The target, a RelE/ParE family toxin from a Mucilaginibacter type II toxin-antitoxin system: MSFEFRTIPNFDRELKKLAKKYPSIKQDVSELAKSLIENPFQGESLSKNCFKVRMKITSKMAGKSGGSRVITCVKVLKERITLVSIYDKSDMENISDNFLDQVLADNGLIYTSL

The starting antibody Fv: VH: QVQLVQSGAEVKKPGESVKVSCKASGYTFTSYQSHWVRQAPGQGLEWMGWISSKLDLDQYNEKFKGRVTITADKSTSTAYMELSSLRSEDTAVYYCARKDVPLYYWGQGTTVTVSS VL: DIQMTQSPSSLSASVGDRVTITCKASQNIGNFLAWYQQKPGKAPKLLISSYSKLVSGVPSRFSGSGSGTDFTLTISSLQPEDFATYFCQQRFEQSLTFGQGTKVEIK

This is the structural model for those sequences.
């Protein structure tokens, strides 16, 4: 399978904000995307066919461990991976279920999946 | 309406390079993979690689390692394929195609002739 | 790379005949196979996605079957406009490969 990537407005806004802080972040996301092509279901499985994937921020200073989290939604029949959210681990421990549900609904990504 | 319009035919000598363009319309160019496929006279189809401007991704057929460069220009919705160090066996029709699960939409093809 | 082998390489048939083309993968590709039609001087046209799923607008006389390594394209009643070369293509791996083609000639 050769998955195609989509992003939603929430992800684009979050990425833009992180890019001001971390010059490497767009390249880091591109490298993560290459890994996701090889393993689409990587990361911690969440409900609703979503995964929480860890991503190192290359331009983050050496003494600051932890990277970012990327929330993916995998649609196998469409061969699509949608990037839903990206956040710095130091700014947020977990994305709230209510926020995730809202963002998925607003972008037509809710399904009971199979 | 999705359309892929390719640049015109090329005649080249061995050792030269060729760059073929594929202008896309009718869809969000950055959201789809643009593929390149060639067909030598009387032969089958050979996949060369793809590019996606979303997240700056590409993949290449190992056969063309070091000779093919696939690029895209978001501002003009145009994909490009450049093949260097041309040989007579590179004489073919070169197609661009947009992925929609398989290769659903195809350009009209660009004939490249490599002769001494 | 996954190699795709088509049989036959060419065939001649009459209008109304049932035509069968086979495609064999060098390894299991599940259901990740497509079929294309190509007429002389034209780009390929997608007929079937996911081994058996007919693309919108493709006549119902075309059908696909099989799975794993062995796949079949069938034209139940050949029409004059079906004179073409047919290609299978695997999309199981990221490196796409095509069968060598089957030329169907109308007698």
């Amino acid at each position: 399978m050769s998955f195609e990537f989509r992003t939603i407005p929430n992800f684009d806004r979050e990425l833009k904000k992180l890019a001001k802080k971390y010059p490497s972040i767009k390249q880091d996301v591109s490298e993560l995307a290459k890994s996701l092509i090889e393993n689409p279901f990587q990361g911690e499985s969440l409900s609703k066919n979503c995964f929480k994937v860890r991503m190192k921020i290359t331009s983050k200073m050496a003494g600051k461990s932890g990277g970012s989290r990327v929330i993916t939604c995998v649609k196998v029949l469409k061969e699509r991976i949608t990037l839903v959210s990206i956040y710095d681990k130091s700014d947020m421990e977990n994305i709230s279920d209510n926020f995730l549900d809202q963002v998925l609904a607003d972008n037509g990504l809710i399904y009971t999946s199979l | 309406q999705v359309q892929l319009v390719q640049s015109g035919a090329e005649v080249k000598k061995p050792g030269e390079s060729v760059k073929v363009s594929c202008k896309a319309s009718g869809y969000t160019f950055t959201s789809y993979q643009s593929h390149w496929v060639r067909q030598a006279p009387g032969q089958g189809l050979e996949w060369m690689g793809w590019i996606s401007s979303k997240l700056d991704l590409d993949q290449y057929n190992e056969k063309f390692k070091g000779r093919v460069t696939i690029t895209a220009d978001k501002s003009t919705s145009t994909a490009y394929m450049e093949l260097s160090s041309l040989r007579s066996e590179d004489t073919a029709v070169y197609y661009c195609a947009r992925k929609d699960v398989p290769l659903y939409y195809w350009g009209q093809g660009t004939t490249v002739t490599v002769s001494s | 790379d996954i190699q795709m082998t088509q049989s036959p390489s060419s065939l001649s048939a009459s209008v109304g005949d049932r035509v069968t083309i086979t495609c064999k993968a060098s390894q299991n590709i599940g259901n990740f196979l497509a079929w294309y039609q190509q007429k002389p001087g034209k780009a390929p046209k997608l007929l079937i996605s996911s081994y058996s799923k007919l693309v919108s607008g493709v006549p119902s006389r075309f059908s696909g079957s099989g799975s794993g390594t062995d796949f079949t394209l069938t034209i139940s009643s050949l029409q004059p406009e079906d004179f073409a070369t047919y290609f299978c293509q695997q999309r199981f791996e990221q490196s796409l490969t095509f069968g060598q083609g089957t030329k169907v000639e109308i007698k």

The site took in the target's N-terminus (M1, S2), the strand from E4 to T7, a helix face bearing S30, A33, K34 and I37, and the strand residues E79 and L83. In the starting model, CDR-H2 laid hydrophobic side chains against F5 and the helix, while CDR-H3 and CDR-L3 held the N-terminus and paired positive charges with E79.

Binder residues carry a VH or VL prefix, unprefixed residues are the target's, and numbering is sequential along each chain. Each trial was compared with the template, meaning the best design up to that point. All structures and outcomes here were computed, and none was confirmed by experiment.

Trial 1 made VH K99→R, and predicted association was strongly disfavored relative to the template. This CDR-H3 lysine had hydrogen-bonded to the S2 backbone, rested against S2 and E4, and formed a salt bridge with E79. Arginine kept the charge, yet the variant could not be placed reliably on the target, which suggested that side-chain shape mattered too.

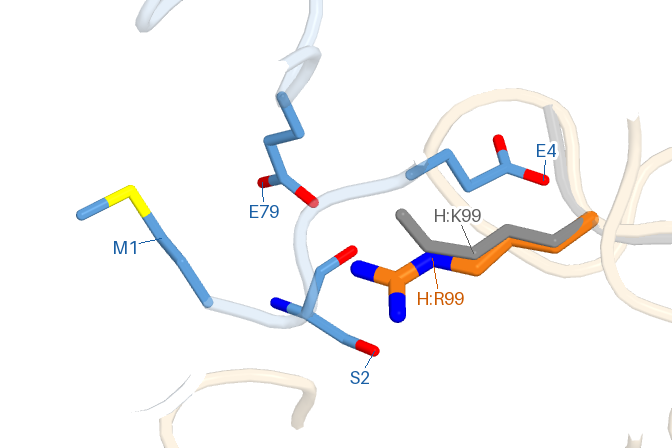
VH K99→R laid onto the template's pose near M1, S2, E4 and E79, with the old side chain gray, the new one orange and target residues blue. Each close-up shows one of several predicted models, with close polar atoms joined by dashes; the text goes by what most predictions agree on, which may be fewer bonds.

Trial 2 combined VH K99→R, VH V101→G and VL F92→Y. Next to the template, this variant was predicted to bind worse. Here the arginine did settle, reaching S2, E4 and E79 much as lysine had. The CDR-H3 glycine, like the valine before it, only grazed the target, and the CDR-L3 tyrosine added a backbone hydrogen bond with S2 to the existing one with M1. Salt bridges appeared from VH K54 to D12 and VH D100 to R80, but VH S31 lost its packing on R6, VH Q33 its bond to S2, and VH L55 its contact with A33. The two companion substitutions apparently softened the arginine's cost, though their shares could not be separated.

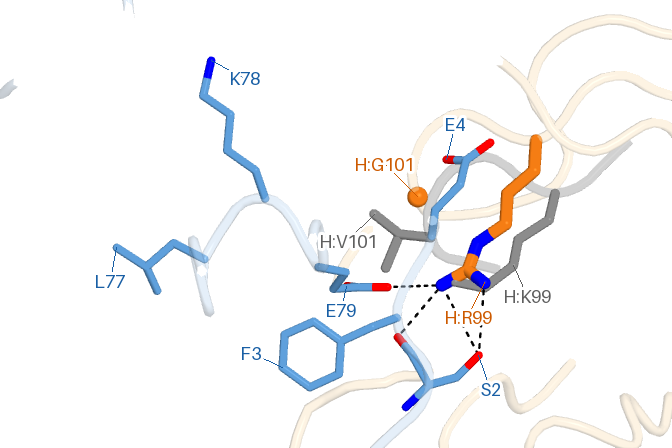
VH K99→R and VH V101→G with target residues S2 to E4 and L77 to E79.

Trial 3 was VH D56→E in CDR-H2, and against the template, modelled binding came out far weaker. The aspartate had only brushed S30, yet one extra methylene left no dependable binding pose. The contacts did not explain this result.

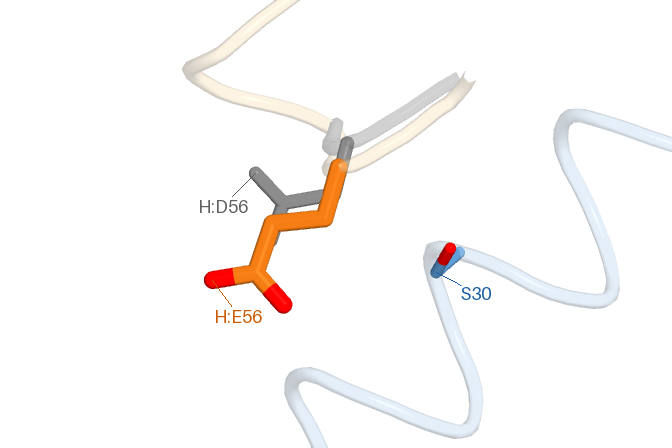
VH D56→E beside target S30.

Trial 4 tried VL F92→D: a large predicted impairment. The phenylalanine had bonded to M1 through its backbone, which aspartate could in principle also do, but no convincing complex emerged. Losing the ring, or adding a negative charge next to VL E93, may have unsettled this part of CDR-L3.

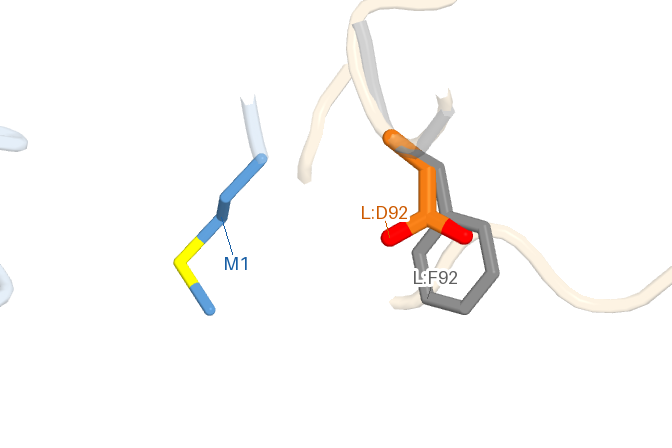
VL F92→D superimposed on the template's pose beside target M1.

Trial 5 carried VH K54→W, VH Q59→Y and VH K99→N, and its computed association was heavily disfavored relative to the template. In CDR-H2, VH K54 had leaned on F5 and hydrogen-bonded to T7, while VH Q59 had scarcely reached E38. The variant had no trustworthy pose. Removing two lysines, including a partner of E79, was a plausible cause, but no single substitution could be blamed.

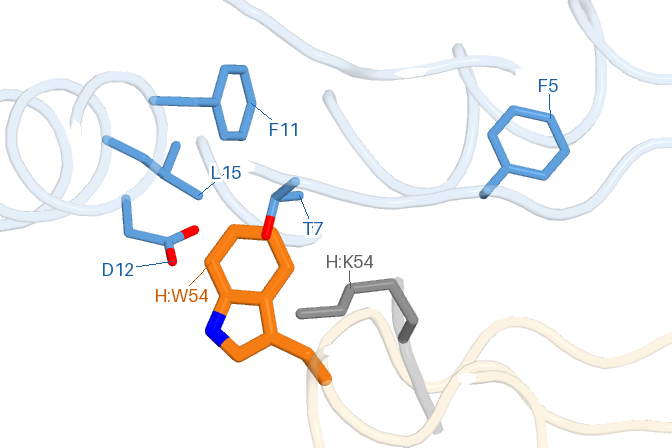
VH K54→W with target F5, T7, F11, D12 and L15.

Trial 6 introduced VH S31→D, VH Y32→D and VH K99→T, and was predicted to bind much worse than the template. In CDR-H1, VH S31 had touched R6 and bonded to it through its backbone, with VH Y32 at the fringe of E4 and R6. Aspartates might seem suited to R6, but the model found no clear binding mode. Adding two acids while removing a lysine may have been a poor match for E4 and E79.

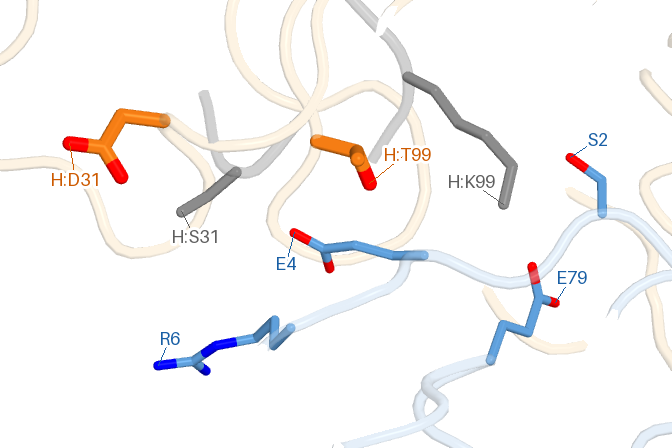
VH K99→T and VH S31→D with target S2, E4, R6 and E79.

Trial 7 set VH K99→H, VL F32→G and VL F92→V against the template: far weaker binding in the prediction. All three original residues had engaged the target's N-terminus, with the CDR-L1 ring of VL F32 lying against M1. The new contacts were too uncertain to read. Histidine is short and mostly neutral, so the E79 salt bridge probably went along with the two rings.

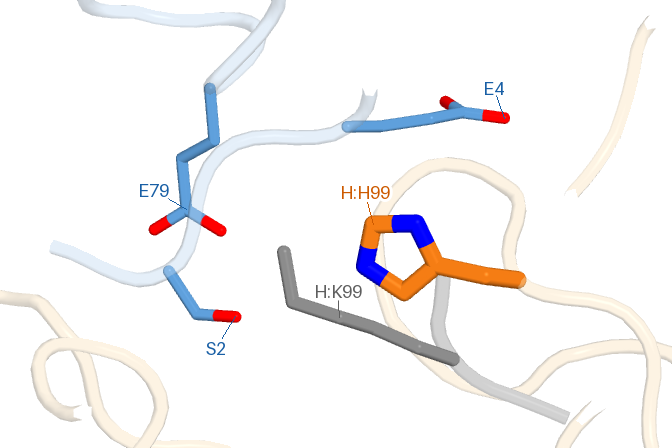
VH K99→H with target S2, E4 and E79.

Trial 8 tested VH L55→Y: a severe impairment, as modelled. This CDR-H2 leucine had nestled among F5, A33 and L83 while its backbone bonded to S30. With tyrosine the Fv found no settled position, perhaps because a larger, rigid side chain with a polar tip did not fit that hydrophobic spot.

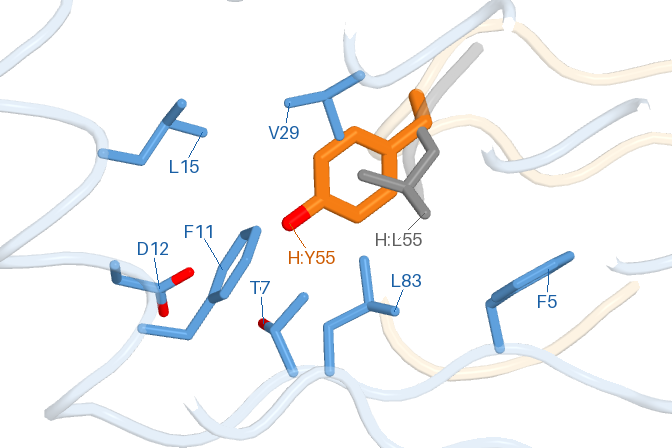
VH L55→Y among target residues including F5, F11, V29 and L83.

Trial 9 brought together VH S31→D, VH Y32→L and VH L57→F, and predicted association fell far below the template's. VH L57 in CDR-H2 had spanned F5 and the helix residues A33, K34 and I37. Phenylalanine may have crowded that surface, but without a reliable pose, the CDR-H1 changes beside R6 were equally plausible causes.

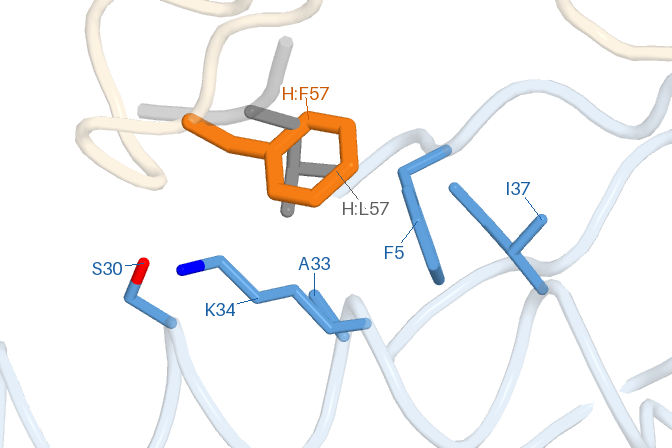
VH L57→F with target F5, S30, A33, K34 and I37.

Trial 10 made VH S52→Y, and next to the template the variant was predicted to bind better. The CDR-H2 serine had made no lasting contact, whereas tyrosine lay against F5 and hydrogen-bonded to its backbone. The longer side chain seemed to fill unused space, offering both nonpolar surface and a polar partner for the strand. Elsewhere, VH K54 gained a salt bridge with D12, VH K99 gained one with E4, and VH L57 reached S30. VH S31 gave up its packing on R6, and VH Q33 its bonds to S2 and E4. This variant became the template.

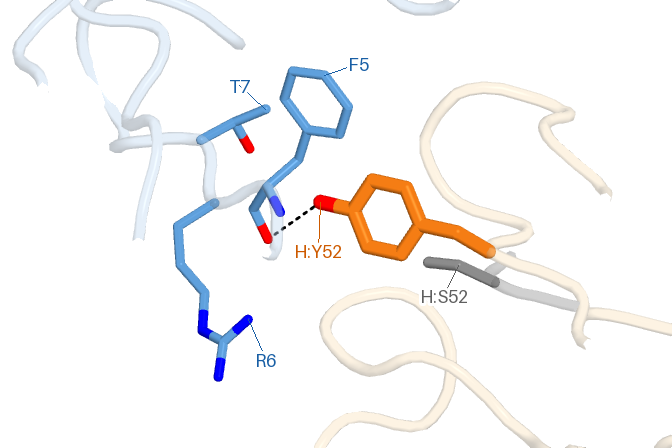
VH S52→Y beside target F5, R6 and T7.

Trial 11 put VL R91→S up against the new template: weaker predicted binding. The CDR-L3 arginine had made backbone hydrogen bonds with S2, and had both packed against E79 and paired with its charge. Serine managed only a hydrogen bond to E79, probably a poor replacement for a salt bridge. VH Q33 gained contact with E4, but the VH K99 bridge to E4 and the VH D56 backbone bond to S30 disappeared.

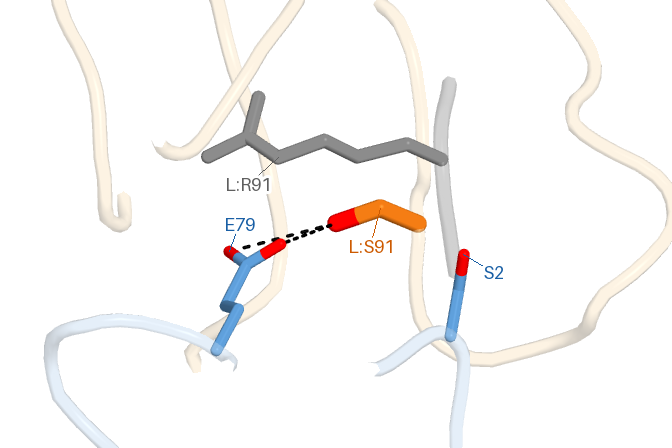
VL R91→S with target S2 and E79.

Trial 12 tried VH V101→G alone: a predicted improvement. Valine and glycine made the same backbone hydrogen bond to E4, so that contact needed no side chain. VL F92 gained a backbone bond with S2, while VH D56 and VH L57 let go of S30 and VH K99 lost its bond to the S2 backbone. These exchanges did not clearly explain the gain, although glycine may have let CDR-H3 sit more comfortably. The substitution joined VH S52→Y in the template.

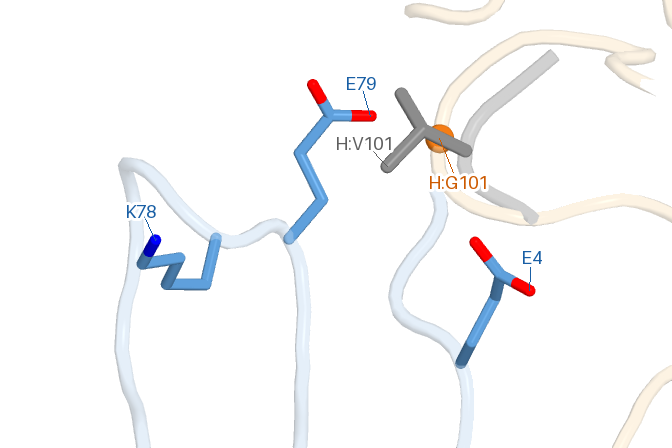
VH V101→G with target E4, K78 and E79.

Trial 13 made VL R91→N, and modelled association was disfavored relative to the template. Asparagine only skimmed S2 and E79, where arginine had supplied a backbone bond, packing and a salt bridge. VH K99 also traded its E4 bridge for a hydrogen bond to S2. As with serine, a shorter neutral residue seemed to lack the reach and charge that suited E79.

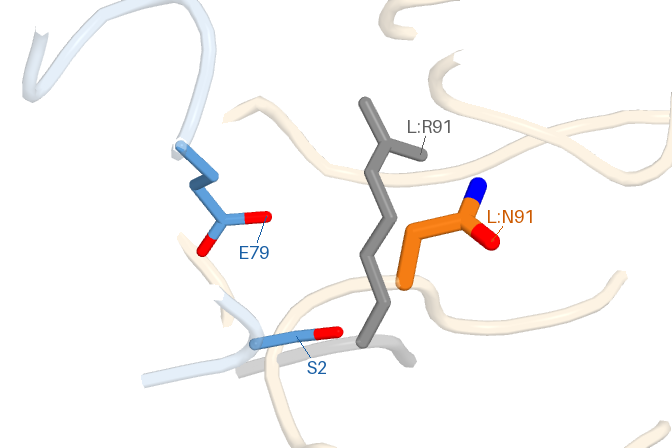
VL R91→N with target S2 and E79.

Trial 14 introduced VH K99→W, which was expected from the model to bind far worse than the template. By now the lysine lay against E4 and formed a salt bridge with it. Tryptophan yielded no credible complex, plausibly because it put a bulky, uncharged ring beside that acid.

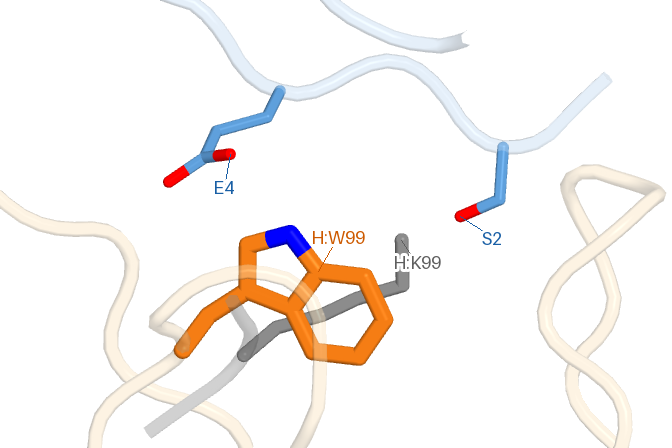
VH K99→W with target S2 and E4.

Trial 15 compared VH L57→E with the template: much weaker computed binding. Leucine had covered F5, A33 and K34, and the glutamate variant could not be positioned with any certainty. Although K34 offered an opposite charge, pressing a carboxylate against F5 and A33 probably cost more than an ion pair could repay.

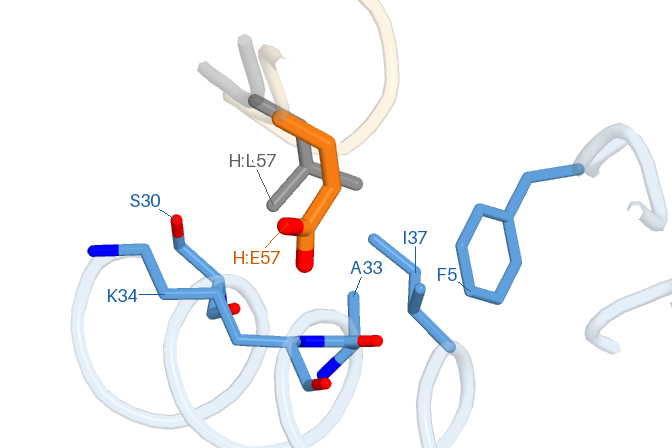
VH L57→E laid onto the template's pose with target F5, S30, A33, K34 and I37.

Trial 16 combined VL F32→A, VL F92→Y and VL E93→S: an improvement in the prediction. VL F32 had touched M1 and E79, and alanine made no steady contact. VL Y92 kept the packing on M1 and the backbone bond with S2, but not the one with M1. VL S93, like the glutamate, barely reached S2, and VH D56 regained its backbone bond to S30. Less crowding at the N-terminus or less negative charge near an acidic patch might have helped, but no substitution was isolated. All three were kept.

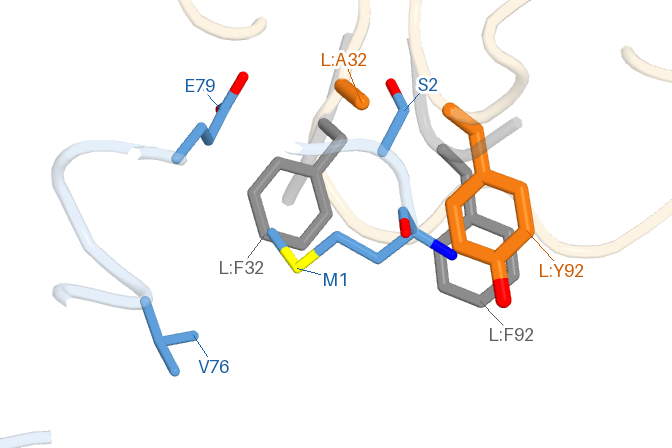
VL F92→Y and VL F32→A with target M1, S2, V76 and E79.

The best design overall carried VH S52→Y, VH V101→G, VL F32→A, VL F92→Y and VL E93→S, and was predicted to bind far better than the starting Fv.

Its sequence: VH: QVQLVQSGAEVKKPGESVKVSCKASGYTFTSYQSHWVRQAPGQGLEWMGWIYSKLDLDQYNEKFKGRVTITADKSTSTAYMELSSLRSEDTAVYYCARKDGPLYYWGQGTTVTVSS VL: DIQMTQSPSSLSASVGDRVTITCKASQNIGNALAWYQQKPGKAPKLLISSYSKLVSGVPSRFSGSGSGTDFTLTISSLQPEDFATYFCQQRYSQSLTFGQGTKVEIK

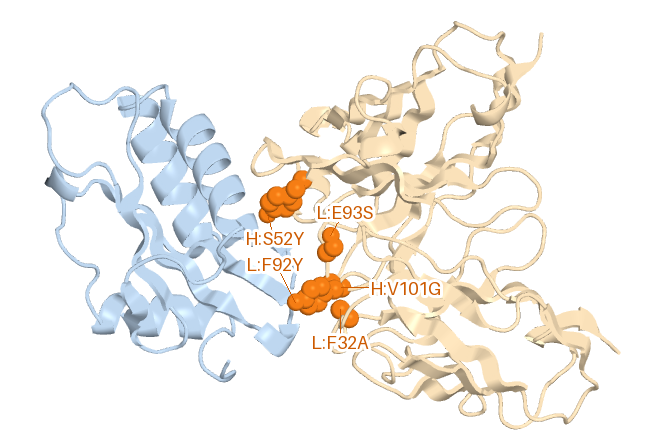
The whole final complex, with the target pale blue, the binder pale orange and the side chains that differ from the start as orange spheres.

For this target, the predictions favored a hydrophobic CDR-H2 centered on F5. In the confidently modelled final complex, VH Y52 met both F5 and its backbone, VH L55 lay against F5 and L83, VH L57 linked F5 to the helix, and VH W50 covered I37. Around that core sat complementary charges: VH K99 with E4, VL R91 with E79, VH K54 with D12, and VH D100 with R6 and R80, although that aspartate also lay close to the like charge of E4. Backbone hydrogen bonds from VH G101, VL R91 and VL Y92 held the N-terminal stretch, helped by the aromatic residue at VL 92 against M1 and by VL Q94 bonding to the F3 backbone.

The predictions favored keeping lysine at VH 99, where even arginine fared poorly, and arginine at VL 91 over short neutral residues. They argued against tyrosine at VH 55, glutamate at VH 56 or VH 57, and aspartate at VL 92. The single substitutions they rewarded were at positions whose side chains had been doing little, with tyrosine preferred at VH 52 and glycine at VH 101.